A nanobody against a pentatricopeptide repeat protein

The target is a pentatricopeptide repeat-containing protein from flowering plants: MLLYGCPPNVVTLLSLIDGYCRIGWVDHGLDLLHEMKARHVPANLYTFSVLISALCKSNRLQEAHNLLRLLKQSDIVPQSFVYNPVIDGYCKSGNIDEANALVAEMEEKGKPDKLTFTILIIGHCMKGRTPEAIGIFYRMLEAGCTPDDITIRTLSSCLLKAGMPSEASHIKETIFENQSTLLKKSYHESINSDKSIPVH

The binder starts as this nanobody: EVQLVESGGGVVQPGGSLRLSCAASGFRSKFFMISWVRQAPGKGPEWVSSIFWKSGFTMYADSVKGRFTISRDNSKNTLYLQMNSLRPEDTALYYCAKDLIYFFSLRRSSQGTLVTVSS

A model of the two together, with the target as the first chain:
């Protein structure tokens, strides 16, 4: 019995790509992607996202970016979860301007999500780009997203390091006000939904 | 949607003053920050000052603290930068921007206004 006597189906190929990427054998995953193309089996957005994420984790950022460009040339519309690993890689490597360029590109077809804003705030804080980090924080609130605890602590630390304790307090008050408003809206929508399901 | 138009640039001597204006329209939210950014010839962009529209909090780069004042006029939807004690190193193209992370993207919100400080 030969391993190559019965070609795997699409579900098997996708499962193998995911398995190789989880153990860090990214080149084996890339070889399977190449085999899928040779068999005219279309790769989907999930397959690209797994490979891009694995390349980023392996510090192969330019290769991950090249796969993202291939997605843009195809009929597949890249979404935030495919962009975010590459943006995060650029932030962590100190290439903030490249990260910002990818966010601008992402907005052509979609919108940054909560994770996108979180990555950008932390990345700008780590590089001491305090005004930009605060600007991103306000963009996050404008988009209806609420920062997590790590993001709040990182931004507050960044402001304190910059000698801006009044601004750190104001940011915390702004987060509290925004969270209170969102919770009140969610509660009212839940109550209205319950009341709009009467016994017929 | 948001439109920003700078004006008030010009030529001044060292020690002089100039007031830049940024007319703003199309805002949808109370949670935004507007900034002045400048780019000197042959150099990268430099953040100058920001104001938080809702609260009125202001921030300044160390290079301009005590000399520049950012302000807003809600009735005119206008942002100002009062520049005093101008130095030759303040010579730059000045932009107002809502989204600092998009400053050098194809989605720039303004053309800028030129400030030249020379004797």
């Amino acid at each position: 019995m030969l391993l190559y006597g019965c070609p795997p189906n699409v579900v098997t190929l996708l499962s193998l790509i995911d398995g190789y990427c989880r153990i860090g054998w990214v080149d084996h995953g890339l070889d399977l992607l190449h085999e899928m193309k040779a068999r005219h089996v279309p790769a989907n957005l999930y397959t690209f996202s797994v490979l891009i994420s694995a390349l980023c984790k392996s510090n192969r950022l330019q290769e991950a970016h090249n796969l993202l460009r291939l997605l843009k040339q195809s009929d597949i519309v890249p979404q935030s979860f495919v962009y975010n690993p590459v943006i995060d890689g650029y932030c962590k490597s100190g290439n903030i301007d490249e990260a910002n360029a990818l966010v601008a590109e992402m907005e052509e077809k979609g919108k940054p999500d909560k994770l996108t804003f979180t990555i950008l705030i932390i990345g700008h804080c780590m590089k001491g780009r305090t005004p930009e980090a605060i600007g991103i924080f306000y963009r996050m609130l404008e988009a209806g997203c609420t920062p997590d605890d790590i993001t709040i602590r990182t931004l507050s630390s960044c402001l304190l390091k910059a000698g801006m304790p009044s601004e750190a307090s104001h940011i915390k008050e702004t987060i509290f006000e925004n969270q209170s408003t969102l919770l009140k809206k969610s509660y009212h929508e839940s109550i209205n939904s319950d009341k709009s399901i009467p016994v017929h | 949607e948001v439109q920003l138009v700078e004006s008030g640039g010009g030529v001044v001597q060292p020690g002089g003053s100039l007031r830049l204006s940024c007319a703003a329209s199309g805002f949808r939210s109370k949670f935004f920050m507007i900034s002045w950014v400048r780019q000197a010839p042959g150099k990268g962009p430099e953040w100058v000052s920001s104001i938080f529209w809702k609260s009125g909090f202001t921030m300044y780069a160390d290079s301009v603290k005590g000399r520049f004042t950012i302000s807003r006029d809600n009735s005119k939807n206008t942002l100002y930068l009062q520049m005093n004690s101008l130095r030759p190193e303040d010579t730059a193209l000045y932009y107002c921007a809502k989204d600092l992370i998009y400053f050098f993207s194809l989605r720039r919100s303004s053309q800028g206004t030129l400030v030249t400080v020379s004797s």

The site is mostly helical. Binder residues 99 to 102 lie against target Asn100, Glu107, Pro131, Arg139 and their neighbors, while binder residues 52 to 59 meet the region around target Ile134, Tyr138 and His170. Numbering runs sequentially along each chain, without an antibody scheme, and every mutation is in the binder. All structures and effects on binding here come from computation, with nothing measured at the bench. Each variant is made from, and compared with, the best so far, which we call the working design.

What does Ile101→Tyr do, given that the isoleucine rests against target Asn100 and Ile136? Predicted affinity hardly moves, so we keep isoleucine. The tyrosine retains only Ile136, but binder Ser105 picks up target Asn100 and binder Phe104 reaches target Glu132, which may even things out.

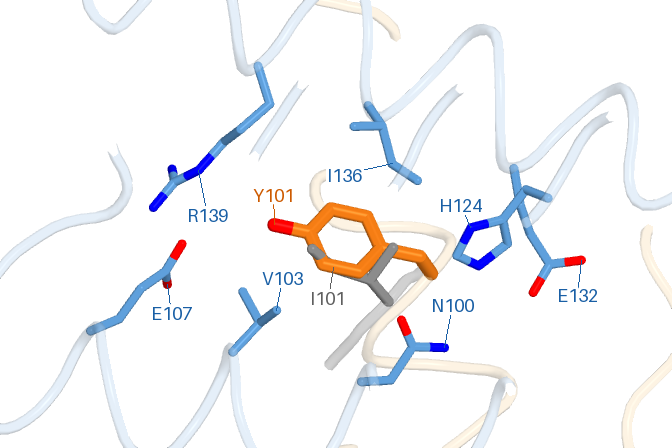
Ile101→Tyr near target Asn100 and Ile136, with the old side chain gray, the new one orange and target residues blue. These views use one predicted model apiece and draw its polar contacts as dashes; the discussion ignores those that don't recur across predictions.

And if that same isoleucine changes by Ile101→Asn, together with Arg107→Lys at a position with no stable target contact? The variant scores far below the working design. The model cannot place it reliably, so there are no contacts to interpret. Losing a hydrophobic side chain at 101 is a plausible cause, though the two mutations are not separated.

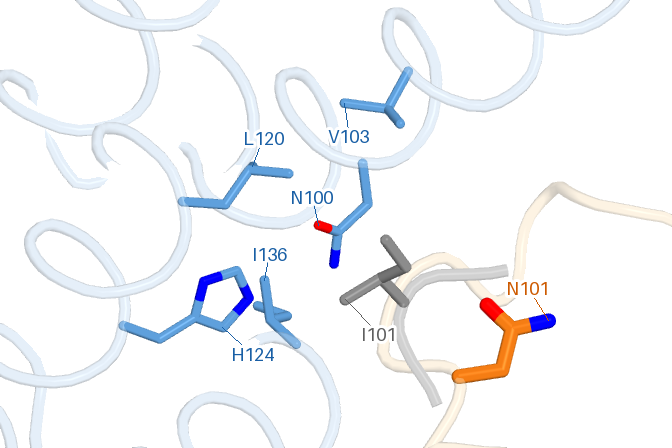
Ile101→Asn, laid onto the earlier pose, near target Asn100, His124 and Ile136.

Binder Phe31 only grazes target Tyr138, Glu142, Thr174 and Asn178. What comes of adding a hydroxyl, Phe31→Tyr? It is expected to help, and it joins the working design. The tyrosine settles against target Leu141, Thr174 and Asn178 and hydrogen bonds to Asn178. That bond probably anchors a previously loose ring.

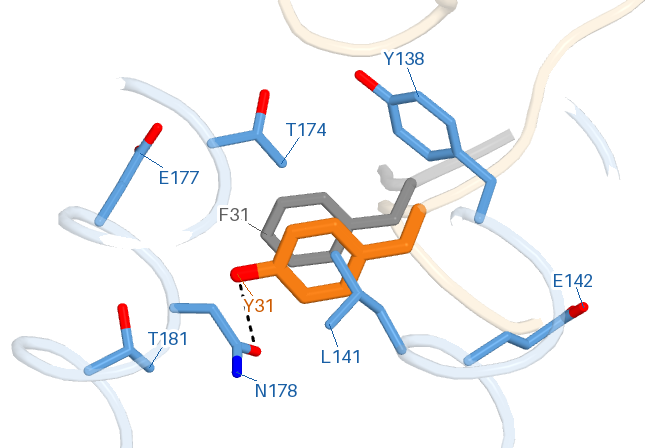
Phe31→Tyr beside target Leu141, Thr174 and Asn178.

How does Phe52→Val fare, when the ring touches target Ile134, Tyr138 and His170? Predicted affinity rises, and Val52 is carried forward. The valine keeps only Tyr138, so the contacts alone do not explain the gain. Perhaps a compact side chain fits more easily between these helices.

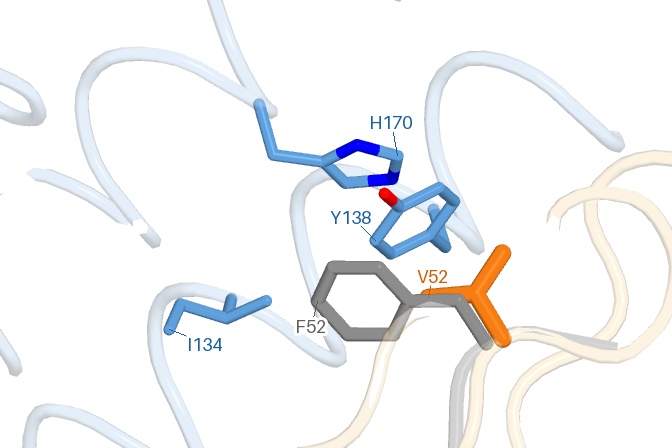
Phe52→Val facing target Ile134, Tyr138 and His170.

Binder Phe57 lies on target Ser166, Glu167 and His170, and binder Asp99 forms a salt bridge with target Arg139. What follows from Phe57→Leu with Asp99→Gln? The pair is computed to be strongly unfavorable. The leucine holds only Glu167, and the neutral glutamine just brushes Arg139. The smaller packing surface, the lost charge pair or both could be responsible.

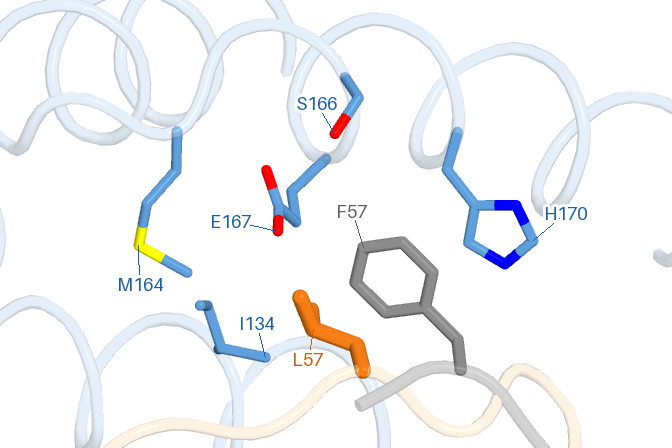
Phe57→Leu beside target Ser166, Glu167 and His170.

What about Ser55→His, where the serine hydrogen bonds to target His170? The variant scores about level, and serine stays. The histidine merely skims target His170, Thr174 and Glu177, while binder Tyr31 trades some packing for a hydrogen bond to Glu177, possibly offsetting the lost bond.

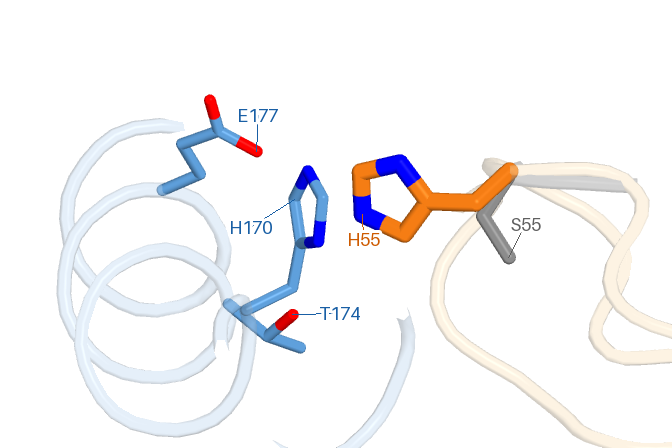
Ser55→His near target His170, Thr174 and Glu177, with the old binder laid onto the new pose.

Binder Lys98 makes a salt bridge with target Glu142 but also sits near the like charge of target Arg139. Which way does Lys98→Tyr tip the balance? Predicted affinity falls sharply, and no dependable pose emerges. The salt bridge may be worth more than the repulsion costs, or the ring may simply not fit.

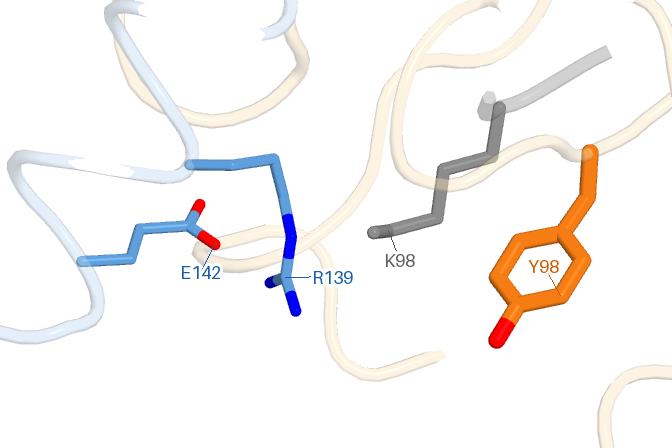
Lys98→Tyr with target Arg139 and Glu142.

In the working design, Ile101 touches target Asn100, Glu132 and Ile136, while Tyr102 leans on target Val103 and hydrogen bonds to target Glu107. What do Ile101→Gly and Tyr102→Leu do together? By the model, this variant is much less likely to bind. It adopts a different pose in which neither new residue keeps hold of the target. Glycine removes a side chain and loosens the loop, a likely cost, although the leucine may share the blame.

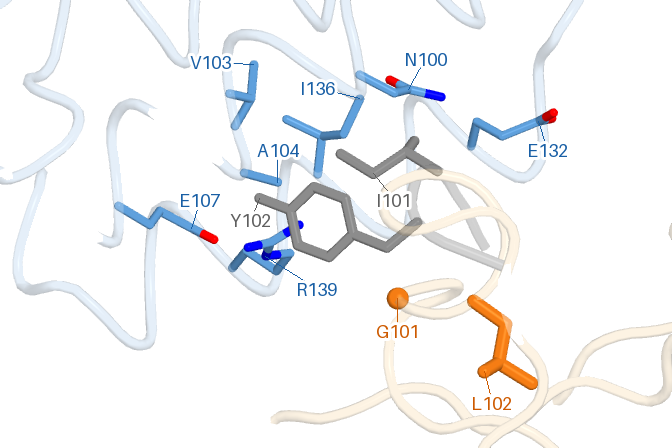
Ile101→Gly and Tyr102→Leu near target Asn100, Val103, Glu107 and Ile136.

Binder Tyr31 contacts target Tyr138, Leu141, Thr174 and Asn178, and binder Leu100 covers target Pro131 and Glu132. How does the site take Tyr31→Arg with Leu100→Arg? They are expected to hurt badly, and the binder's placement becomes uncertain. Long, charged side chains may be poor substitutes for this packing, but we cannot tell which matters more.

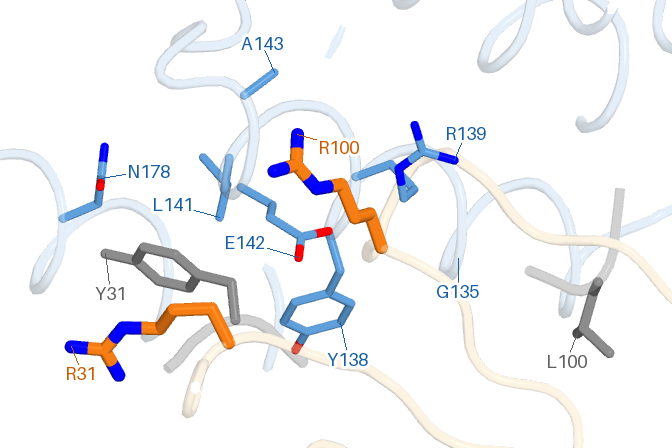
Tyr31→Arg and Leu100→Arg, laid onto the earlier pose, near target Tyr138, Arg139 and Glu142.

What if Tyr31→Gln replaces that ring instead, along with Ser105→His, where the serine lightly touches target Asn100 and Ala101? Predicted affinity is essentially unchanged, and neither is kept. The glutamine contacts only target Tyr138, giving up the Asn178 hydrogen bond, while the histidine rests on Ala101. A gain at one position may be masking a loss at the other.

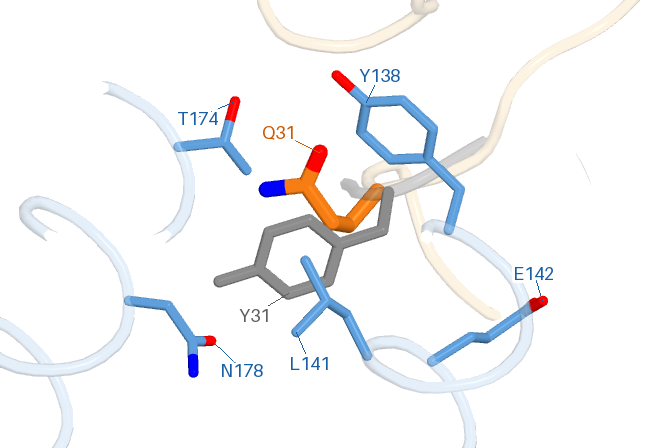
Tyr31→Gln beside target Tyr138, Leu141 and Asn178.

Take Tyr102→Asp next. What happens when an acid replaces the ring against target Val103 and Glu107? The change is computed to be roughly neutral, and the working design stands. The aspartate loses the packing and the hydrogen bond, and it brings a like charge near Glu107. These contacts do not explain the tolerance, which suggests the tyrosine contributes little overall.

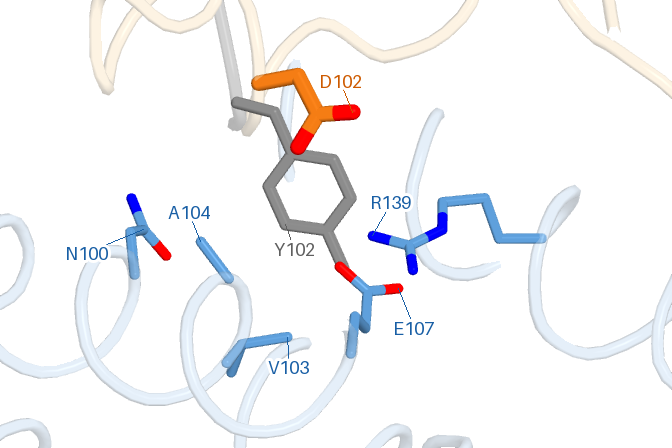
Tyr102→Asp near target Val103 and Glu107.

How does a larger hydrophobic residue, Leu100→Phe, do in the leucine's place on target Pro131 and Glu132? It scores far below the working design. The ring touches the same two residues, but elsewhere binder Tyr31 loses its bond to target Asn178 and binder Met33 leaves target Tyr138. Despite some new contacts, the extra bulk seems to disturb the fit across the interface.

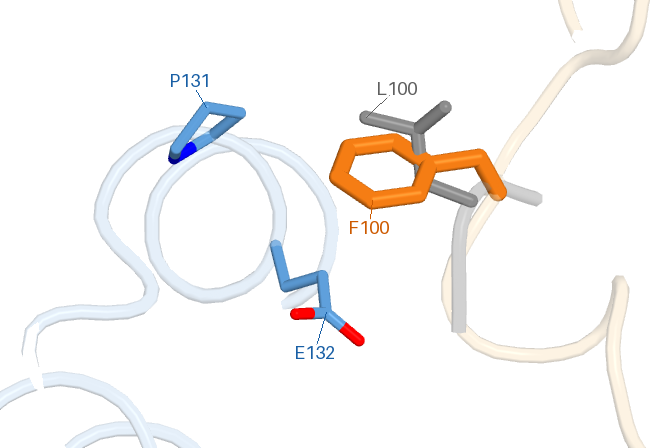
Leu100→Phe against target Pro131 and Glu132.

Binder Met59 lies against target Ile134 and Glu167. What would you expect from Met59→Arg? Predicted affinity drops steeply. The pose shifts, the arginine lands on target Pro131 without pairing with Glu167, and binder Tyr31 again loses its bond to target Asn178. A charged group probably sits poorly by the hydrophobic Ile134.

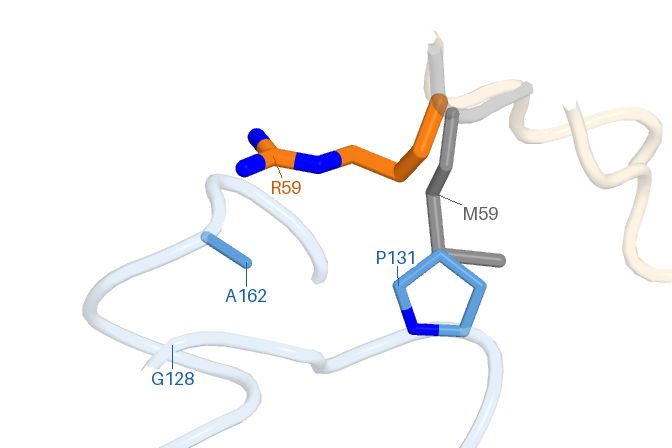
Met59→Arg near target Gly128, Pro131 and Ala162, with the old binder laid onto the new pose.

Binder Phe32 has no lasting target contact, while Tyr102 touches target Val103 and bonds to target Glu107. Where do Phe32→Ala and Tyr102→Phe take us? The pair is computed to be favorable, and both enter the working design. The alanine grazes target Glu142, and the phenylalanine lies across target Val103, Ala104 and Glu107. The hydrogen bond appears dispensable, though the gain could come from either mutation.

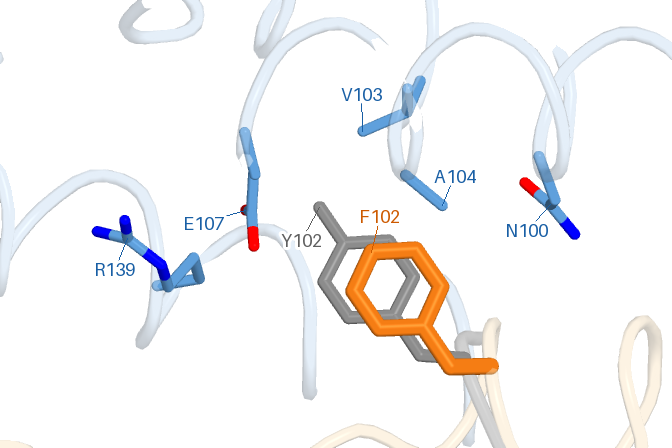
Tyr102→Phe beside target Val103, Ala104 and Glu107.

What does Leu100→Arg do alone, given that the leucine touches target Pro131 and the acidic Glu132? It is expected to hurt. The binder shifts, and the arginine leaves both residues, making a backbone hydrogen bond with target Arg139 instead. Leucine's fit seems to matter more than the chance of a charge pair.

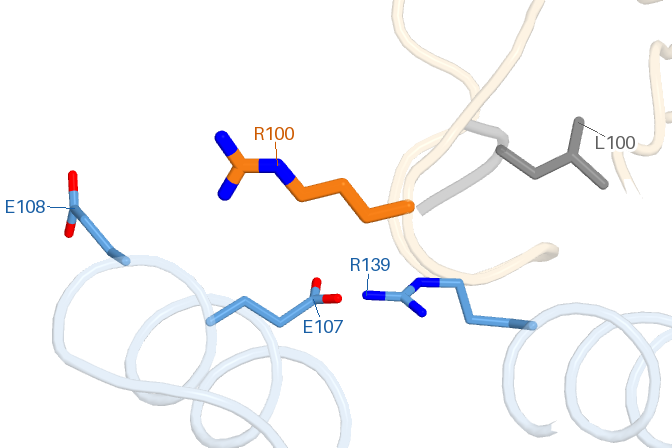
Leu100→Arg near target Glu107, Glu108 and Arg139, with the old binder laid onto the new pose.

Binder Ser105 now hydrogen bonds to target Asp97 and Asn100, and Phe102 spans target Val103, Ala104 and Glu107. What of Phe102→Ile with Ser105→Arg? The model finds binding about as likely as before, and neither is adopted. The arginine finds no stable partner, while the isoleucine moves onto target Asn100, His124, Glu132 and Ile136. The loop may compensate by repacking.

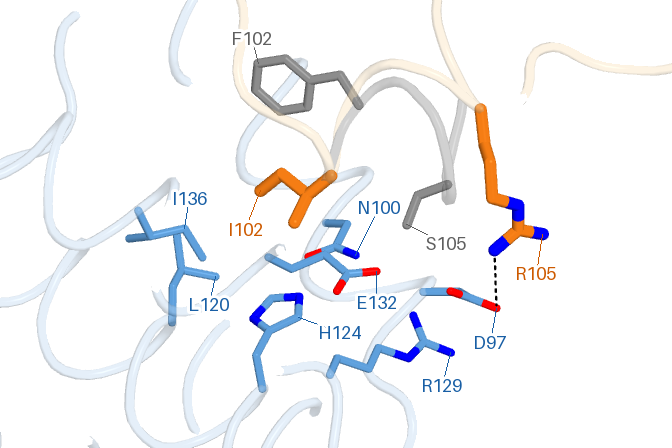
Phe102→Ile and Ser105→Arg near target Asp97, Asn100, His124 and Ile136.

Binder Tyr31 bonds to target Asn178, as Ser105 does to target Asp97 and Asn100. How do Tyr31→Phe and Ser105→Asn compare? Predicted affinity falls. The phenylalanine keeps the ring's packing without the hydrogen bond, and the asparagine touches only target Ala101. This agrees with the earlier benefit of the hydroxyl at 31, though the change at 105 may contribute.

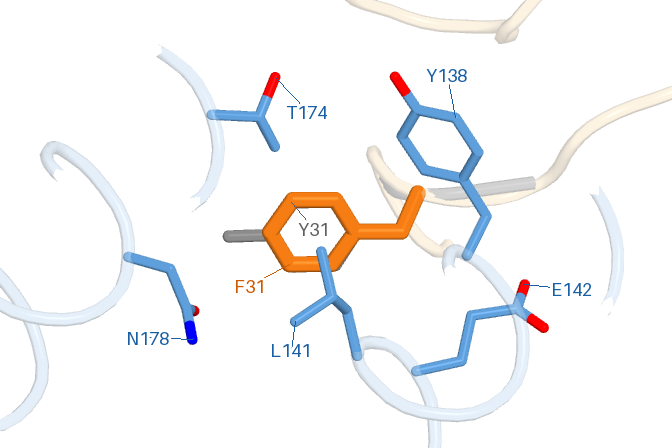
Tyr31→Phe beside target Tyr138, Leu141, Thr174 and Asn178.

What happens with Thr58→Lys, at a position without a regular target partner, and Leu100→His, over target Pro131 and Glu132? The variant scores below the working design. The pose shifts, and neither new residue stays in contact. The other replacements of Leu100 make the histidine the likelier cause, but the lysine is untested alone.

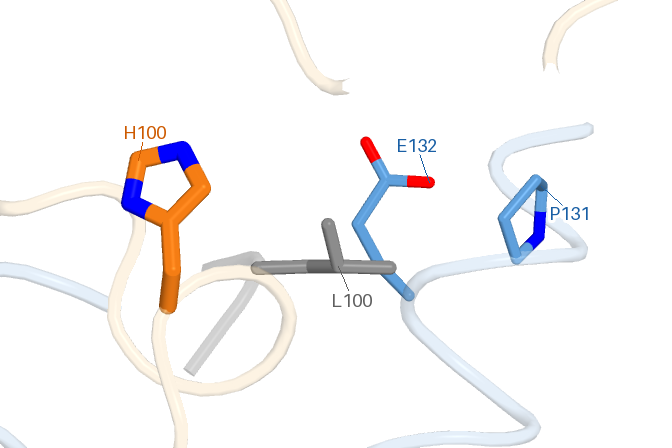
Leu100→His with target Pro131 and Glu132.

The best design overall carries Phe31→Tyr, Phe32→Ala, Phe52→Val and Tyr102→Phe. Its predicted affinity is far above that of the start, and its interface is modelled with confidence. Its sequence is: EVQLVESGGGVVQPGGSLRLSCAASGFRSKYAMISWVRQAPGKGPEWVSSIVWKSGFTMYADSVKGRFTISRDNSKNTLYLQMNSLRPEDTALYYCAKDLIFFFSLRRSSQGTLVTVSS

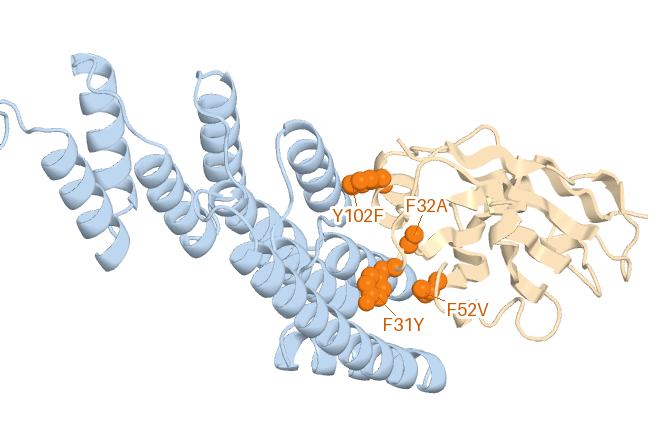
The final complex, with the target pale blue, the binder pale orange and side chains that differ from the start as orange spheres.

So what does this target want from a binder? The predictions favor hydrophobic side chains of well-matched size: leucine at 100 on target Pro131 and Glu132, methionine at 59 on target Ile134, and a compact valine at 52 on target Tyr138. Position 101 accepts isoleucine or tyrosine against target Ile136. Around these, they favor tyrosine at 31 bonding to target Asn178 and lysine at 98 pairing with target Glu142. Phenylalanine at 102 is favored together with alanine at 32, although 102 and 105 both tolerate some quite different residues.

The predictions argue against phenylalanine or arginine at binder position 100, arginine at 59 and tyrosine at 98. With less certainty, because the mutations come in pairs, they also discourage histidine at 100, glycine or asparagine at 101, and giving up binder Phe57 and Asp99 together.